Refining a minibinder against a KaiC-like protein

The target is a KaiC-like domain-containing protein from Methanomicrobiales, shown here as a sequence that may cover just one domain.

Target sequence: MGEYFTSEDLAEKRIFLVLSAATALRENNARIVMEMTAQGYGVIVITTSYPCAVLRSVYTKHGIDLDRISFIDTITTFALGSTPGHDPQCWYVNNPSNLTDIGIAVSELLKQHTDQKTCILIDSVSTMLIYLSSVNISKFIHFVSNKLRLMDIAGIFLAVEKGLDPLLMTQLTTFADSTIEMLDP

The site consists mostly of helices and loops. It runs from a largely nonpolar patch around the target's Pro51, Phe78, Ala79 and Leu80, across a helix bearing Leu129, Ile130 and Tyr131, to the loop from Lys162 to Asp165. The binder has 67 residues and meets this surface mainly through two helices.

Starting binder: SKEYLTEEDFELARKIFRKLVKKASKELKDKSDEEKLESFIEIRDFVMSLLEELVTKEELKEILKSV

All structures and binding effects described here come from computation, and only experiments could confirm them. Each trial makes one or more swaps in the incumbent, the best design so far. Swaps always name binder residues.

Trial 1. Arg14Tyr, in helix 1, is predicted to weaken binding. The arginine hydrogen bonds to the backbone of the target's Leu129 and Leu132 while resting against Ile130. Tyrosine keeps only the Ile130 contact. A rigid ring may fit this spot less well than a flexible chain, although this trial alone cannot separate shape from the lost bonds. The starting design remains the incumbent.

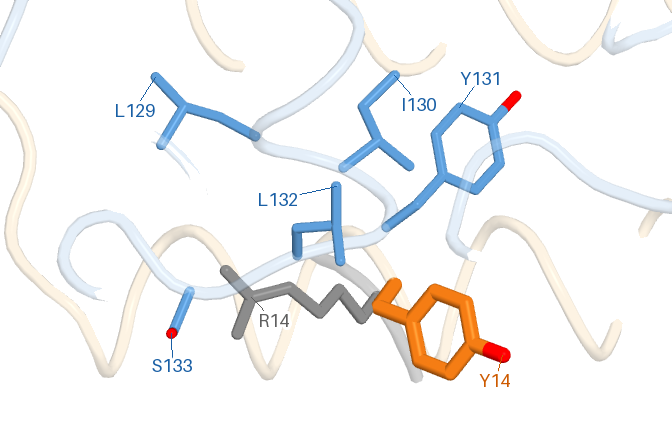
Arg14Tyr beside the target's Leu129, Ile130 and Leu132, with the old side chain in gray, the new one in orange and target residues in blue. Throughout, dashed lines are the polar contacts of just the one model drawn; the discussion ignores those that don't recur across predictions.

Trial 2. Lys36Thr, Leu37Tyr and Met48Tyr, all in helix 2, are together predicted to weaken binding greatly. In the incumbent, Lys36 lies against the target's Leu80, Leu37 against its Pro51, Thr76 and Leu80, and Met48 against its Ser126, Thr127 and Ile130. The variant cannot be placed reliably on the target, so its contacts are unknown. The bulky tyrosines may crowd the interface, but no single swap can be blamed, and all are dropped.

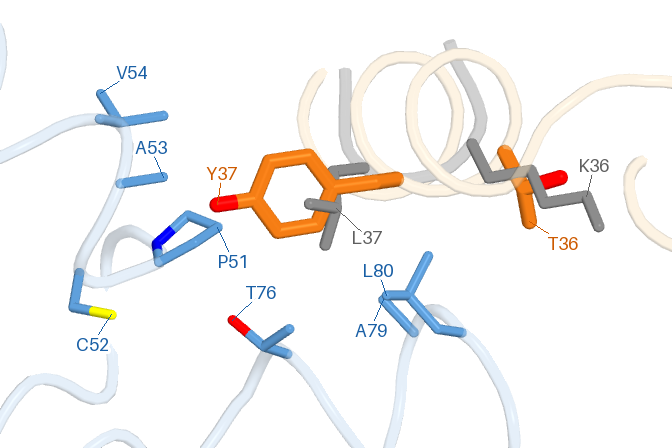
Leu37Tyr and Lys36Thr, with the target's Pro51, Thr76 and Leu80.

Trial 3. Arg14Ala leaves predicted binding about the same. Like tyrosine, alanine touches the target's Ile130 and gives up the backbone hydrogen bonds to Leu129 and Leu132. Those bonds therefore seem dispensable, which points to the ring as the likelier problem in trial 1. The incumbent keeps Arg14.

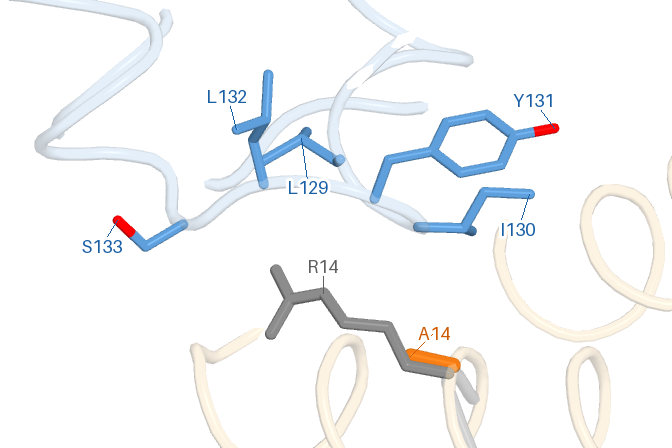
Arg14Ala, with the target's Leu129, Ile130 and Leu132.

Trial 4. Val21Phe, in helix 1, is predicted to strengthen binding. Valine makes no lasting contact with the target, whereas the longer phenylalanine reaches its Phe78 and Ala79. The binder's Phe17 also gains contact with that same Phe78. In this design, the benefit plausibly comes from covering more nonpolar surface with a small aromatic cluster. The variant becomes the incumbent.

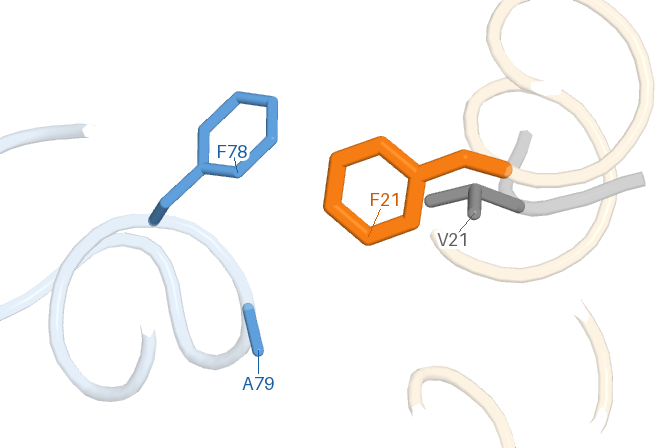
Val21Phe, with the target's Phe78 and Ala79.

Trial 5. With Arg44Met, in helix 2, predicted binding is essentially unchanged. Arginine lies against the target's Ser49 and hydrogen bonds to its backbone, while methionine touches Thr127 instead. Farther along the helix, the binder's Glu52 gains a hydrogen bond to the backbone of the target's Ala22 and a contact with Val160. Gains and losses may simply cancel, and Arg44 stays.

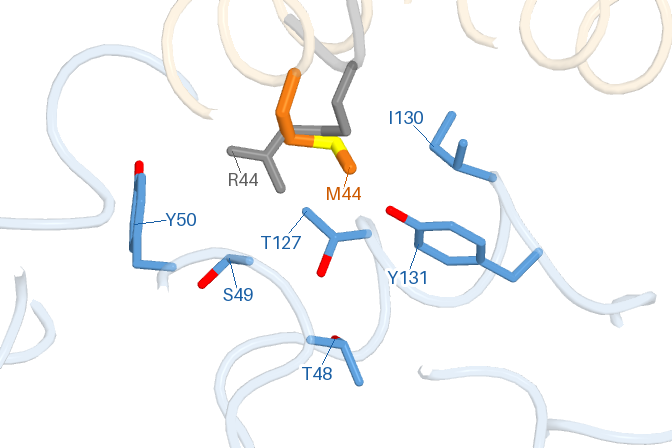
Arg44Met, with the target's Ser49, Tyr50 and Thr127.

Trial 6. Phe10Asn in helix 1, combined with Asp33Val and Phe40Tyr in helix 2, has little net effect on predicted binding. Asn10 retains the target's Leu129 but no longer reaches Leu164 or Asp165. Val33 touches the target's Leu80, as the aspartate did. Tyr40 keeps its ring against the target's Ile75, Phe78 and Ala79 and forms a hydrogen bond to Tyr131. A neutral total can hide opposing effects, so it does not show that each swap is harmless. None is kept.

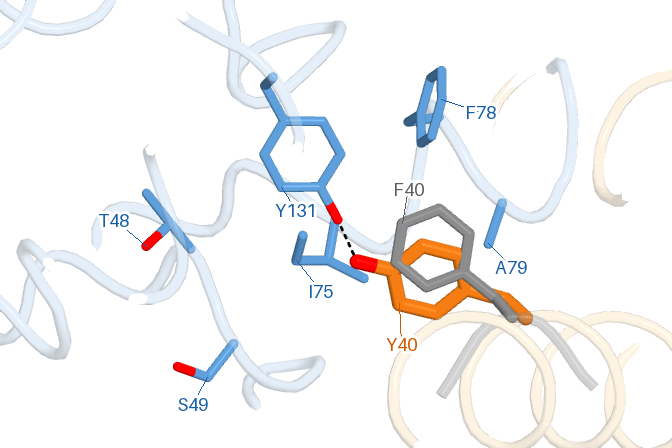
Phe40Tyr, with the target's Ile75, Phe78, Ala79 and Tyr131.

Trial 7. Tyr4Lys, in the loop before helix 1, makes no appreciable difference to predicted binding. The tyrosine rests on the target's Pro166, which lysine only grazes. Aromatic rings often pair well with proline, but this pairing appears to contribute little. The incumbent is unchanged.

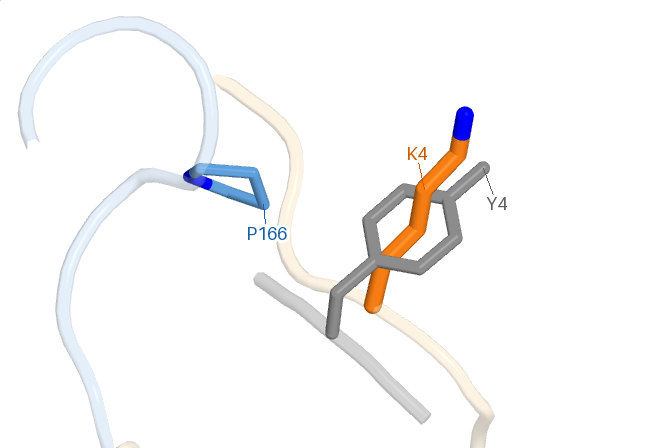
Tyr4Lys, with the target's Pro166.

Trial 8. The helix 2 swap Met48Ile is predicted to weaken binding. Methionine spans the target's Ser126, Thr127 and Ile130. Isoleucine reaches only Ile130, and the binder's neighboring Val47 loses its own contact with that residue. Both side chains are hydrophobic, so shape is the likely difference: isoleucine is shorter and branches next to the backbone. Met48 is retained.

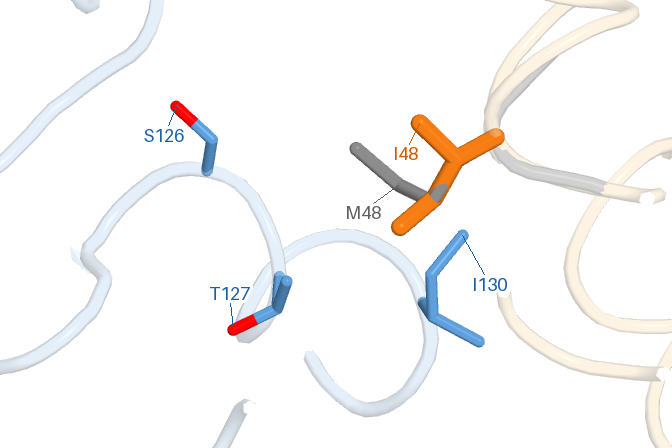
Met48Ile, with the target's Ser126, Thr127 and Ile130.

Trial 9. Phe10Tyr is predicted to strengthen binding. The ring leaves the target's Leu164 but stays against Leu129 and Asp165, and the tyrosine hydrogen bonds to the Asp165 backbone. Nearby, the binder's Leu5 gains a backbone hydrogen bond with the target's Gly163. The binder's Glu7 bonds to the backbone of the target's Ser134 and no longer sits close to the like charge of Asp165. The added hydroxyl probably helps by supplying a polar anchor while preserving the ring. This design takes over as the incumbent.

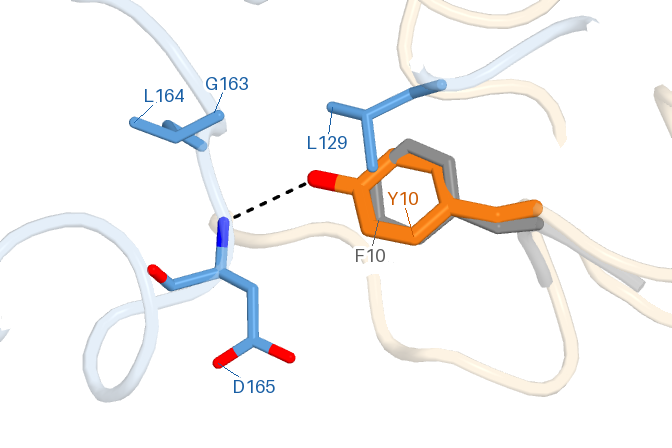
Phe10Tyr, with the target's Leu129, Gly163, Leu164 and Asp165.

Trial 10. Asp33Arg and Ile41Met in helix 2, along with Leu54Ile in the following loop, are predicted to weaken binding. Arg33 still meets the target's Leu80, and Met41 keeps the target's Pro51 while adding Val54. Ile54 settles against the target's Gly163, where leucine only brushed Lys162 and Gly163. These contacts do not explain the setback, and the responsible swap is unknown. All three are discarded.

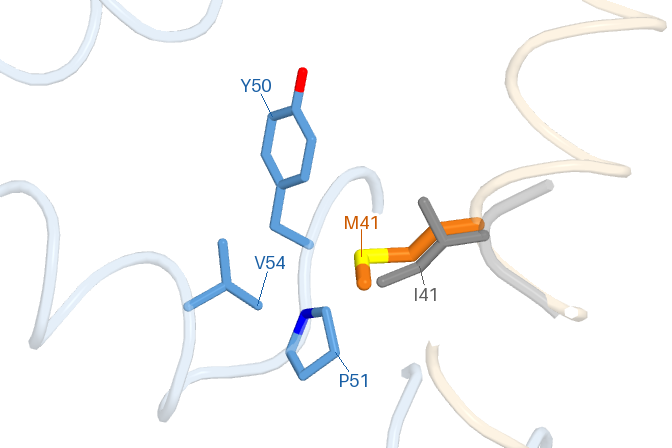
Ile41Met, with the target's Tyr50, Pro51 and Val54.

Trial 11. Arg14Phe is predicted to weaken binding. Phenylalanine lies against the target's Ile130 and Tyr131 without arginine's backbone hydrogen bonds, and the binder's Tyr10 loses its bond and packing with the target's Asp165. Since alanine is tolerated here while tyrosine and phenylalanine are not, an aromatic ring probably disturbs how helix 1 sits. Arg14 stays in place.

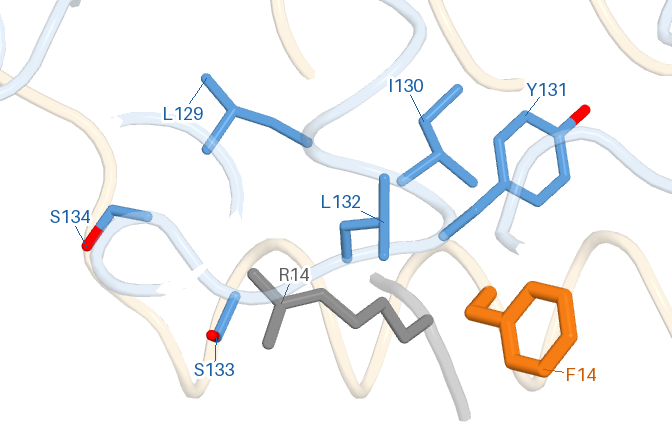
Arg14Phe, with the target's Leu129, Ile130, Tyr131 and Leu132.

Trial 12. In the binder's opening loop, Leu5Ile is predicted to weaken binding. Either residue touches the target's Gly163, but isoleucine loses the backbone-to-backbone hydrogen bond, and the binder's Tyr4 also parts from that glycine. Branching near the backbone may hinder the loop's fit, though contacts shift at the binder's Tyr10 and Arg44 too, leaving the cause uncertain. The incumbent keeps Leu5.

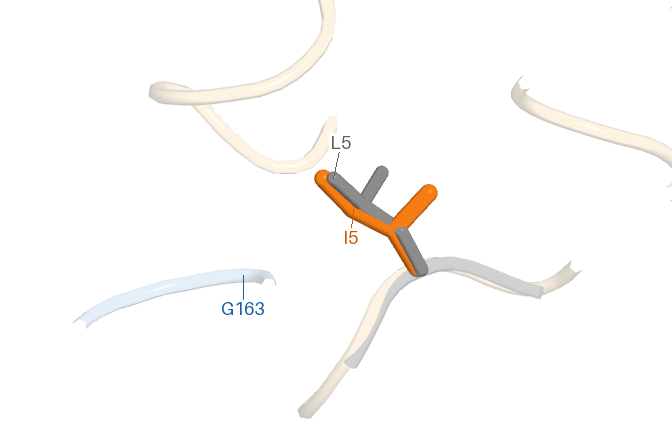
Leu5Ile, with the target's Gly163.

Trial 13. Glu7Asp, which shortens a helix 1 side chain by one carbon, is predicted to weaken binding. Glutamate touches the target's Ser133 and hydrogen bonds to the side chain and backbone of Ser134. Aspartate keeps only the side-chain bond and sits near the target's negatively charged Asp165, with which the binder's Tyr10 loses contact. Shorter reach and charge repulsion are both plausible causes. Glu7 remains.

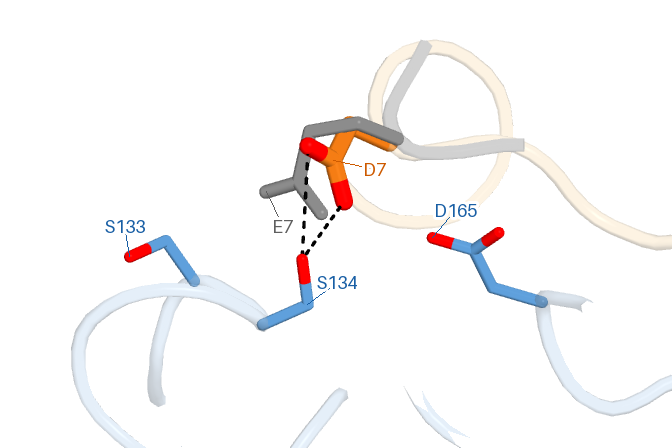
Glu7Asp, with the target's Ser133, Ser134 and Asp165.

Trial 14. Arg44Lys, Leu51Ile and Glu52Ile, all in helix 2, are together predicted to strengthen binding. Lys44 preserves the contact and backbone hydrogen bond with the target's Ser49, trading Tyr50 and Ile130 for Thr127. Ile51 skims the target's Leu129, Ile130, Gly163 and Leu164, where leucine had no stable contact. Position 52 moves from the target's Ala22 to Val160, a natural partner for isoleucine. Better nonpolar packing may outweigh the loss of the binder's Leu5 contacts with the target's Gly163, but no swap can be credited alone. All three enter the incumbent.

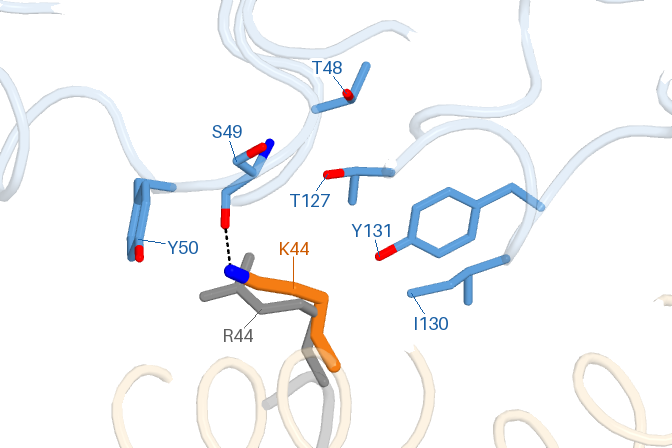
Arg44Lys, with the target's Ser49, Tyr50, Thr127 and Ile130.

Trial 15. Tyr10Phe, a return to the starting residue, is predicted to weaken binding. Without the hydroxyl, the ring keeps the target's Leu129 but loses its packing and hydrogen bond with Asp165. The binder's Glu7 also loses its bond to the backbone of the target's Ser134. This mirrors trial 9 and supports the idea that the hydroxyl organizes this end of the interface. Tyr10 is kept.

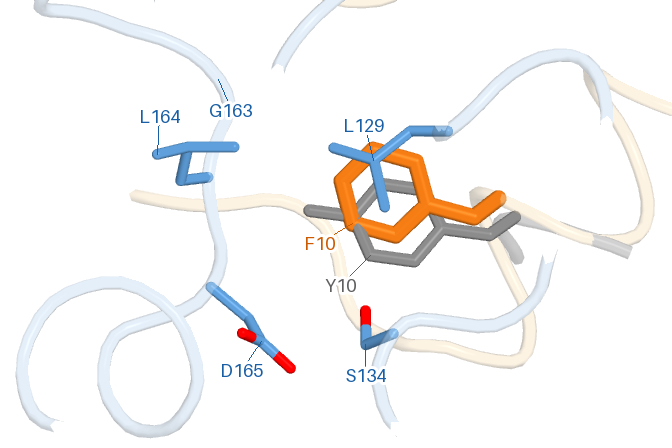
Tyr10Phe, with the target's Leu129, Ser134 and Asp165.

Trial 16. Phe21Val, also a return to the starting residue, leaves predicted binding about level. The contacts with the target's Phe78 and Ala79 disappear, while the binder's Leu37 picks up the target's Thr76. The benefit seen in trial 4 may thus depend on context, mattering less once other positions have changed. With no gain from reverting, the incumbent keeps Phe21.

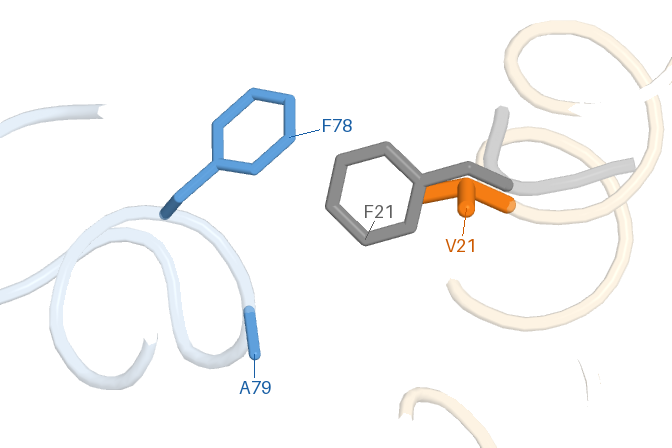
Phe21Val, with the target's Phe78 and Ala79.

The best design is the one from trial 14, carrying Phe10Tyr, Val21Phe, Arg44Lys, Leu51Ile and Glu52Ile. It is predicted to bind far more strongly than the starting design, and its interface is modelled with confidence.

Final binder: SKEYLTEEDYELARKIFRKLFKKASKELKDKSDEEKLESFIEIKDFVMSLIIELVTKEELKEILKSV

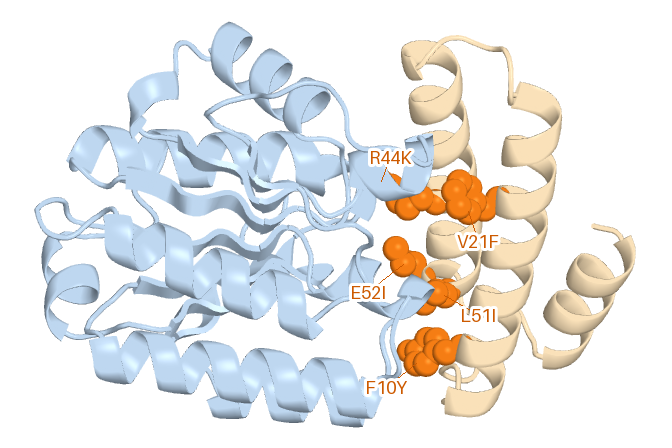
The whole final complex, with the target in pale blue, the binder in pale orange and the side chains that differ from the start as orange spheres.

Against this target, the predictions favor a broad hydrophobic face with well-placed hydrogen bonds. The binder's Phe17, Leu37, Phe40 and Ile41 cover the target's surface around Pro51, Phe78, Leu80 and Ile130, although none is tested alone. At binder position 48, long, flexible methionine is preferred to isoleucine. Phenylalanine at 21 extends the face, with a benefit that depends on the rest of the design.

The clearest polar preferences are tyrosine at binder position 10, bonding to the backbone of the target's Asp165, and glutamate at 7, long enough to engage the backbone and side chain of the target's Ser134. Lysine at 44 and isoleucines at 51 and 52 are favored as a set. Lysine at 4, alanine at 14 and methionine at 44 are each tolerated without gain.

The predictions argue against aromatic rings at binder position 14, isoleucine at 5 or 48, and aspartate at 7. They also disfavor Arg33, Met41 and Ile54 in combination and, most strongly, Thr36 combined with tyrosines at 37 and 48.